Editing a minibinder against a Mycoplasmatota extracellular ribonuclease

The target is an extracellular ribonuclease from Mycoplasmatota, possibly one domain of it.

Target sequence: MVDYVVLVKAAEEFDYYAAIDDNLVGEALLMALRELITETHTHKTTYEELKTYLQDTDEDIDNRDNIILFYSGLSIESTWGENWNREHVWPKNRGWFKESGAGSDLHHLRPADPSVNSSKSNKLFGEVEKEREVMLSELNGGGGSGCYSDATYFEPRDEVKGDVARIIFYLFTRYPESDDYDFTDVAESLELLLEWHNNDPVDEFERLRNDKIAEYQGNRNPYIDNPQYALLIWA

Starting binder sequence: MDEEEEEDKRQEIILEYAKSILEAAKEAAKDNPKLKDAYKEIKSAFDKLLKAENNKEARKAFRELIKLYMKFLKDADDDD

Computed backbone of the complex, before any changes:
């Protein structure tokens, strides 16, 4: 959380959250954030557009011809093809959406290795024994992915556990359809996601990504900008 | 996990997050005398969190701590 103080300075001239009352907590805070991120969601990105947009939002800053595959962290050449999928972090079969709305929201979808995506399937996020490592697609050179999977759970690499949690919190906020769902529809528990959120704090890649998405679709993920919101709403 | 275990876990999560805030505020105030009073307010809210007798009191103390920390961040930013 120390990094968080430094990063807040970048937003001081424009405060996207100016209308959010400092005293709001729980459902009142959730509904205020829902209103904000719905009203500012001015461009509804399409599933097709994500083939191009993810190349920018998940760009490897150290090699700008490359895209970072979310779950594994592998950097590969970014051109859309068979080497990466548009991954629904909230599994499509466990949600209210297909490939539009939440199913094509840049705050939701990430690029993923095809074999890692296949192994994740419709599984819940959870922690898995390290003997069960998922392998990268041969298209991406094979080998260990740093992700783990069993019959029930999928565990991404440690470096994106917080990112996963914040994506899920965003979806529960932005989309009223999510009110018919519970955190156990997507993960082992709310408590697991809160732990992942706390233990893997927002980093510079994630903040830059949030900025880029705001340029494309207008709205922000509030749990990246203000991680304390997740605790104020759900803890 | 039953209801009591879930609440205990959430209290642990709140406390762990609050500890990280306290340490961040302490570090920031170390070299900035203007922030020392604000840090003491955050520490007082943290002590209330530790002394909370139930989850309702704990959450209230945590919310106060967050509000004080957000003010602290604004004050730290203005000094630069």
């Amino acid at each position: 959380m120390v990094d968080y103080v430094v990063l807040v300075k970048a937003a001081e001239e424009f405060d996207y959250y100016a209308a959010i009352d400092d005293n709001l907590v729980g459902e009142a805070l959730l509904m205020a954030l829902r209103e904000l991120i719905t009203e500012t969601h001015t461009h509804k990105t399409t599933y097709e557009e994500l083939k191009t947009y993810l190349q920018d939002t998940d760009e490897d800053i150290d090699n700008r011809d490359n895209i970072i595959l979310f779950y594994s962290g592998l950097s590969i050449e970014s051109t859309w093809g068979e080497n990466w999928n548009r991954e629904h972090v909230w599994p499509k079969n466990r949600g209210w959406f297909k490939e539009s709305g939440a199913g094509s929201d840049l705050h939701h979808l990430r690029p993923a290795d095809p074999s890692v995506n296949s192994s994740k399937s419709n599984k819940l996020f959870g922690e898995v024994e390290k003997e069960r490592e998922v392998m990268l697609s041969e298209l991406n050179g094979g080998g260990g992915s740093g992700c783990y999977s069993d019959a029930t759970y999928f565990e991404p690499r440690d470096e994106v556990k917080g990112d996963v949690a914040r994506i899920i919190f965003y979806l529960f906020t932005r989309y009223p359809e999510s009110d018919d769902y519970d955190f156990t529809d997507v993960a082992e528990s709310l408590e697991l996601l809160l732990e992942w959120h706390n233990n893997d704090p927002v980093d510079e890649f994630e903040r830059l990504r949030n900025d880029k998405i705001a340029e494309y679709q207008g709205n922000r993920n509030p749990y990246i900008d203000n991680p304390q919101y997740a605790l104020l709403i759900w803890a | 996990m039953d209801e009591e275990e879930e609440e205990d876990k959430r209290q642990e999560i709140i406390l762990e997050y609050a500890k990280s805030i306290l340490e961040a505020a302490k570090e920031a105030a170390k070299d900035n005398p203007k922030l020392k009073d604000a840090y003491k307010e955050i520490k007082s809210a943290f002590d209330k969190l530790l002394k909370a007798e139930n989850n309702k009191e704990a959450r209230k103390a945590f919310r106060e701590l967050i509000k004080l920390y957000m003010k602290f961040l604004k004050d730290a930013d203005d000094d630069d």

Nothing here rests on measurement; every structure and outcome is predicted.

Would you expect E6K/F62D/Y69V/M70Q to destabilise the complex? Binder E6 touches the like-charged target E191, and F62 rests on target L231 and L232. Binder M70 grazes target N226 and Q228, while Y69 has no steady contact.

Result: Yes, the complex is likely much destabilised, and no reliable pose emerges. A charge against two leucines is a plausible cause, though no edit is isolated. The starting binder remains the working design.

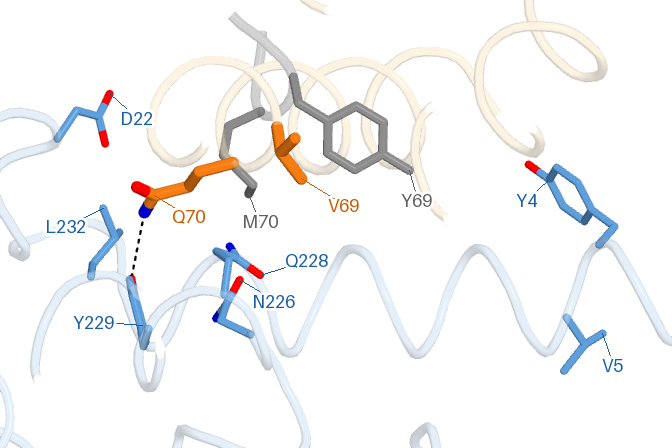
M70Q and Y69V near target N226, Q228 and L232, with old side chains gray, new ones orange and target residues blue. In every panel, a dashed line is a polar contact in that particular model; the description keeps to bonds found in a majority of the models.

How does I66F fare against the working design? Binder I66, in helix 3, lies against target Q228 and L232.

Result: It is predicted to fare about equally and is not kept. F66 touches only Q228, and nearby contacts rearrange, so gains and losses may cancel.

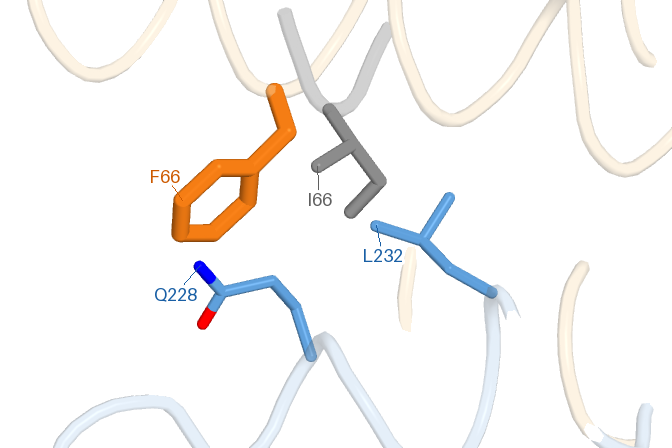
I66F with target Q228 and L232.

Is R63V predicted to bind more strongly? Binder R63, in helix 3, leans on target V25 and L232.

Result: No, it appears comparable, and R63 stays. Valine only brushes those residues, suggesting that the long side chain adds little.

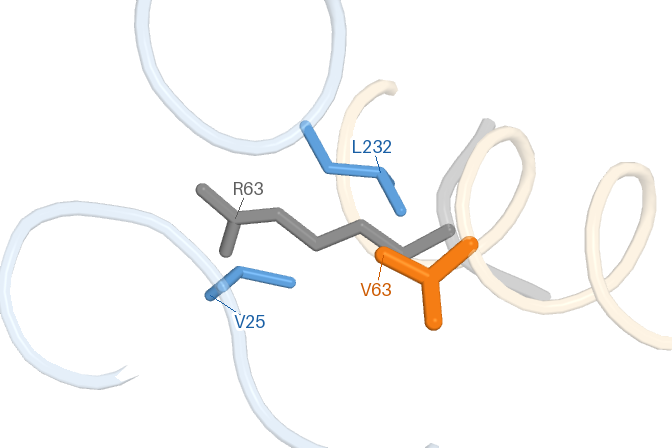
R63V with target V25 and L232.

If we make I66K, replacing the binder isoleucine that meets target Q228 and L232, do we lose affinity?

Result: Yes, predicted affinity falls sharply, with no dependable pose, and the edit is dropped. Since phenylalanine is tolerated here, the likely trouble is a charge in a nonpolar setting.

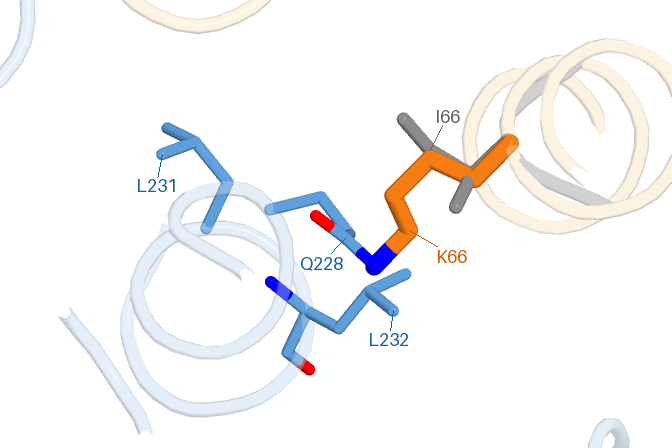
I66K laid onto the earlier design's pose, with target Q228, L231 and L232.

With K67Q, would the complex be more or less stable? Binder K67, in helix 3, hydrogen-bonds to target N23.

Result: About equally stable in the prediction, so K67 stays. Glutamine also bonds to N23, a contact that apparently needs no charge.

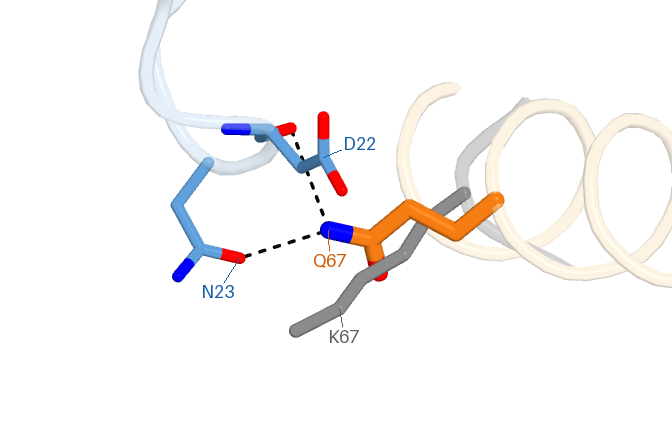
K67Q with target D22 and N23.

What verdict would you give Y69L? Binder Y69, in helix 3, has no lasting contact with the target.

Result: Unfavourable; predicted binding goes down, and Y69 stays. Leucine makes no steady contact either, so the interface does not explain the loss.

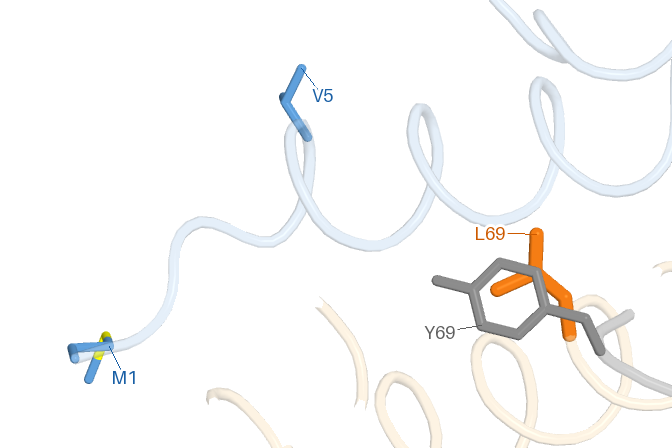
Y69L with target M1 and V5.

Would you expect R10P/E16D/L73I/K74L to destabilise the complex? Binder R10, in helix 1, forms a salt bridge with target E191 and touches A235. The other three have no steady target contact.

Result: Yes, it is likely far less stable, with no trustworthy pose, and the edits are discarded. Proline removes the salt bridge and may distort the helix, but the blame cannot be assigned to one edit.

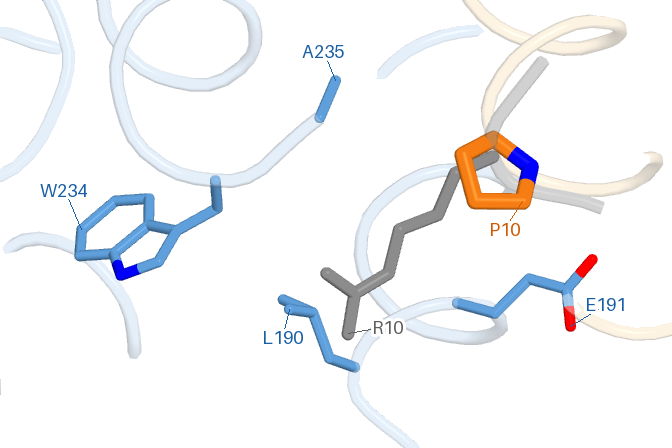
R10P with target L190, E191, W234 and A235.

How does L73Y compare with the working design? Binder L73, in helix 3, does not steadily touch the target.

Result: It is predicted to fare about equally and is not kept. Tyrosine finds no lasting partner either, which probably explains the tie.

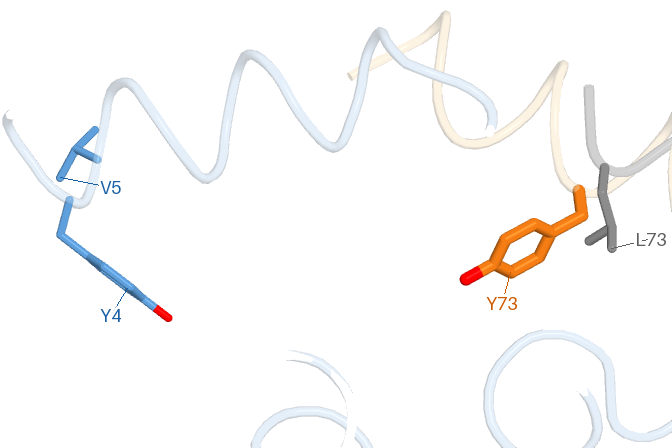
L73Y with target Y4 and V5.

Is I13L predicted to bind more strongly? Binder I13, in helix 1, sits against target E191, L194 and E195.

Result: Yes, it appears to, and L13 enters the working design. It leaves E191, keeps L194 and E195, and gains a backbone hydrogen bond with target N198. Leucine's different branching may seat the helix better.

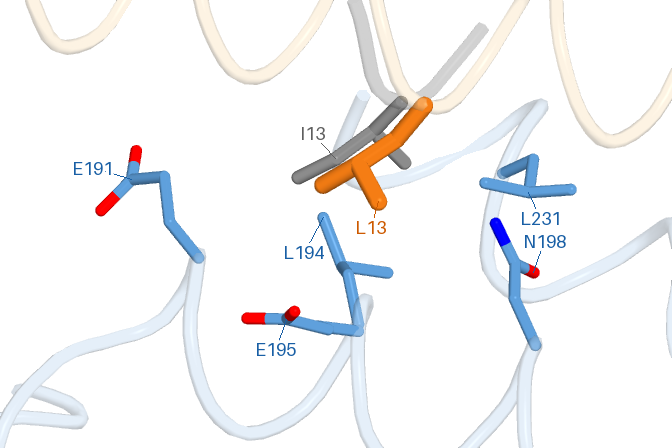
I13L with target E191, L194, E195 and N198.

If we make R59K, do we lose affinity? Binder R59, in helix 3, hydrogen-bonds to the backbone of target A235.

Result: No, we are predicted to gain it, and K59 is carried forward. The pose shifts, and lysine keeps the bond while settling against target V25 and L232. Its slimmer tip may allow a closer fit.

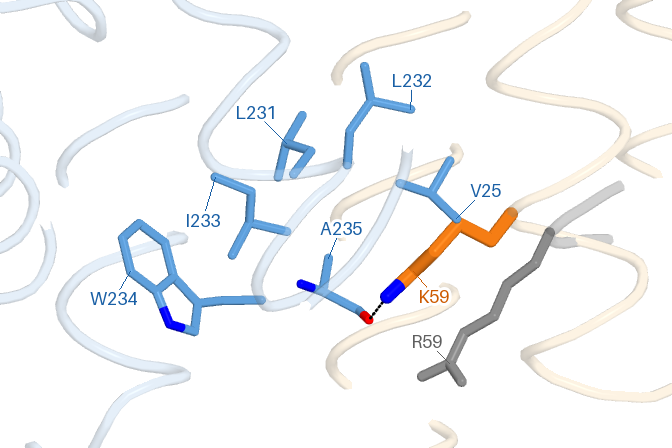
R59K with target V25, L232 and A235.

With E16N, would the complex be more or less stable? Binder E16, in helix 1, now skims target N198 and N199.

Result: Less stable in the prediction, so E16 stays. Asparagine holds no steady contact, perhaps being too short. Binder K59 also loses target L232, and binder K67 stops resting on target D22.

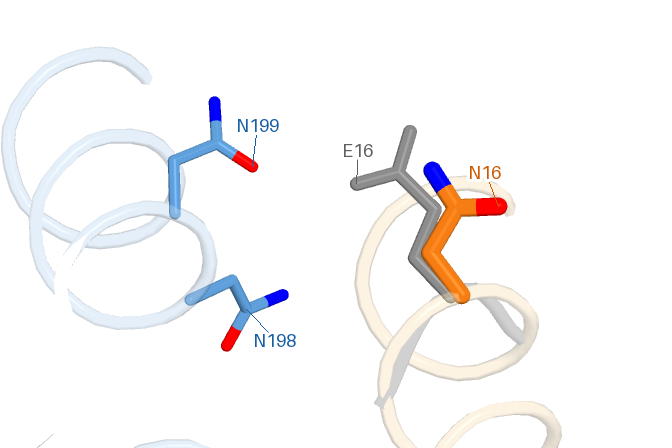
E16N with target N198 and N199.

What verdict would you give E16Y/K59R/F62M/D77N? Binder E16 skims target N198 and N199, K59 meets target V25, L232 and A235, and F62 covers target L231 and L232. Binder D77 has no steady partner.

Result: Strongly unfavourable; predicted binding drops, no reliable pose emerges, and nothing is kept. Restoring R59 undoes an earlier gain, but the other edits may contribute too.

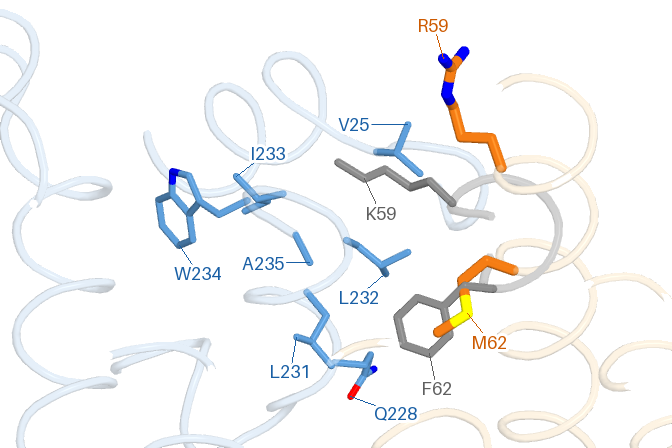
K59R and F62M laid onto the earlier design's pose, with target V25, L231, L232 and A235.

Would you expect E16F to destabilise the complex? It replaces the binder glutamate lying lightly against target N198 and N199.

Result: Yes, the complex is likely much destabilised, and the edit is dropped. The ring lies on N198, while binder K59 loses target L232. A bulky group unable to hydrogen-bond probably suits these amides poorly.

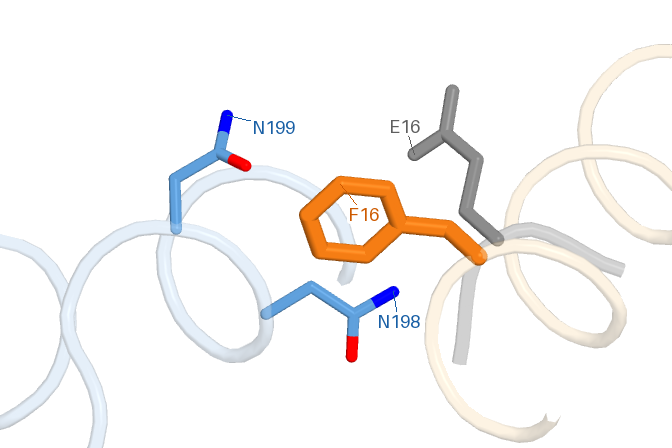
E16F with target N198 and N199.

How does E16Q fare against the working design, whose glutamate makes only glancing contact with target N198 and N199?

Result: It is predicted to fare better, and Q16 is adopted. It rests on N198 and hydrogen-bonds to both asparagines. Glutamine seems to combine the reach that asparagine lacks with a hydrogen-bond donor that glutamate and phenylalanine lack.

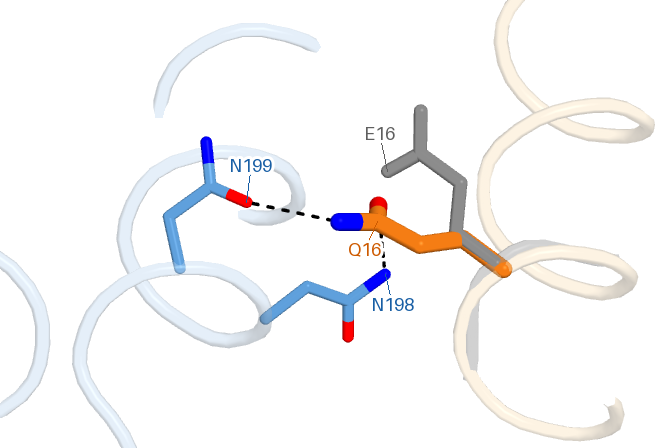
E16Q with target N198 and N199.

Is E6R predicted to bind more strongly? Binder E6, in helix 1, lies against target E191, bringing negative charges together.

Result: No, it appears comparable and is not kept. R6 forms a salt bridge with E191, but binder M1 loses that residue and binder K59 loses a bond to the backbone of target L232, perhaps offsetting the gain.

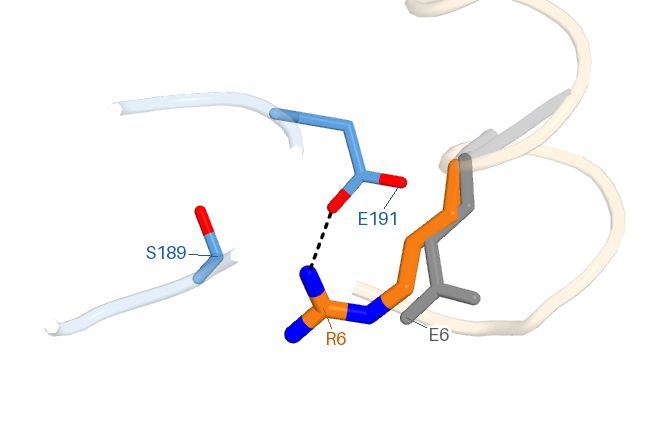
E6R with target S189 and E191.

If we make E6R/R63A/I66M/D80Q, do we lose affinity? Binder E6 touches target E191, I66 touches target Q228, and D80, in a loop, has no steady contact. Binder R63 now hydrogen-bonds to the backbone of target D21, D22 and L24 and lies against D22, N23, V25 and L232.

Result: No, we are predicted to gain it, and all four edits join the working design. R6 touches E191 without a salt bridge, M66 keeps Q228, A63 makes only faint contacts, and Q80 has no steady one. Binder F62 gains target Q228, while binder M1 loses target E191. The contacts do not clearly explain the improvement, and no single edit earns the credit.

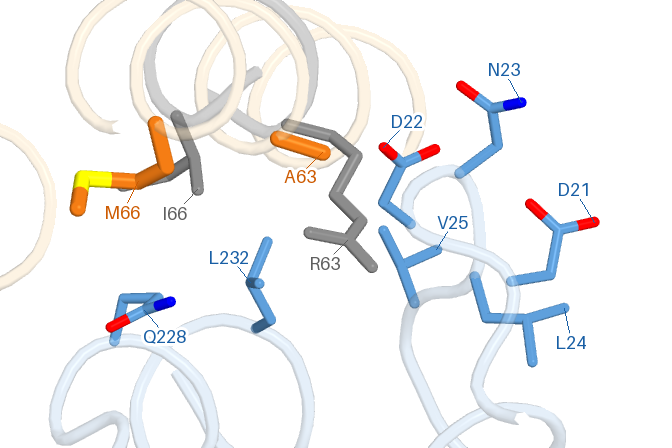
R63A and I66M with target D22, V25, Q228 and L232.

With Y17F, would the complex be more or less stable? Binder Y17, in helix 1, nestles among target N198, P227, Q228 and L231.

Result: About equally stable in the prediction, so Y17 stays. Phenylalanine keeps the same partners, suggesting that the ring matters more than the hydroxyl. A bond to the backbone of target A235 passes from binder K59 to R10.

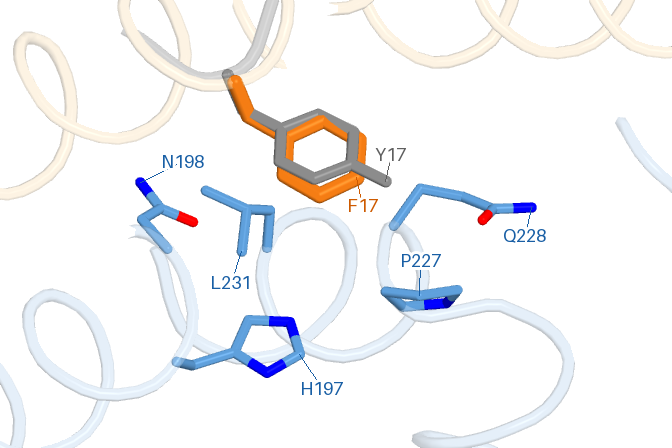
Y17F with target N198, P227, Q228 and L231.

What verdict would you give K59W? Binder K59 lies along target V25, L232 and A235 and hydrogen-bonds to the backbone of I233 and A235.

Result: Strongly unfavourable; predicted binding falls steeply, and K59 stays. Tryptophan keeps A235 and touches target G26 but loses V25, L232 and I233, and binder K67 loses its salt bridge with target D22. The ring is probably too bulky for a spot where lysine also outdoes arginine.

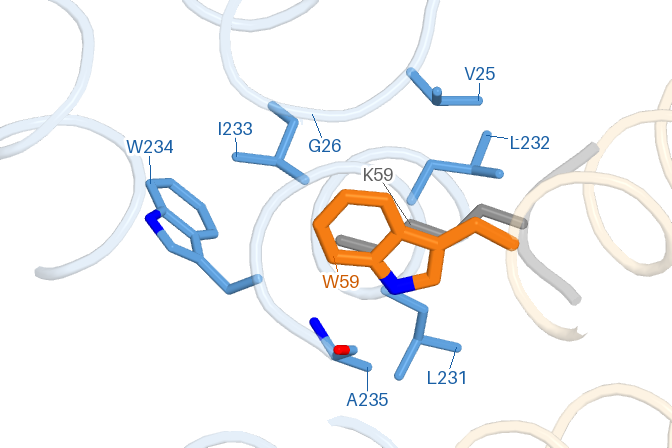
K59W with target V25, G26, L232, I233 and A235.

The best design carries E6R/I13L/E16Q/R59K/R63A/I66M/D80Q. It is predicted to bind far better than the starting binder, and its interface is modelled with confidence.

Final binder sequence: MDEEEREDKRQELILQYAKSILEAAKEAAKDNPKLKDAYKEIKSAFDKLLKAENNKEAKKAFAELMKLYMKFLKDADDDQ

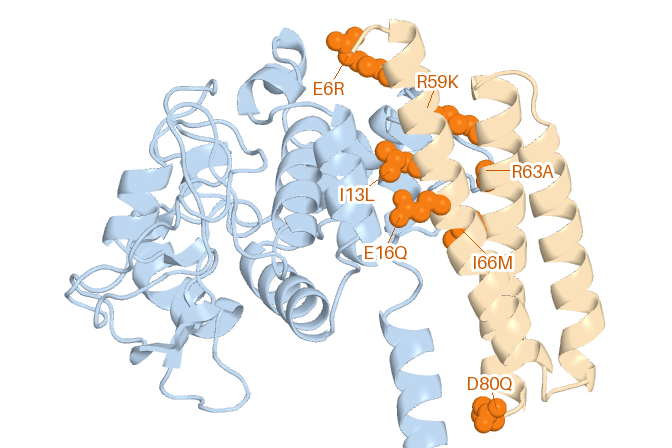
The whole final complex, with the target pale blue, the binder pale orange and side chains that differ from the start as orange spheres.

The predictions favour a binder whose helices 1 and 3 cover a nonpolar target patch around L194, L231 and L232 and pair with its polar rim. On helix 1, that means leucine at 13, glutamine at 16 for target N198 and N199, and an aromatic ring at 17. Binder K9 and R10 form salt bridges with target E195 and E191, though neither is tested alone.

On helix 3, the predictions favour lysine at 59 to reach the target backbone at I233 and A235, and a nonpolar side chain at 66 beside target Q228. Binder F62 covers target L231 and L232 and is changed only within losing combinations. Position 67 accepts lysine or glutamine for target N23, and 63 tolerates a small side chain. The edits to avoid, by prediction, are lysine at 66, tryptophan at 59, asparagine or phenylalanine at 16, and leucine at 69, even though that position makes no steady target contact.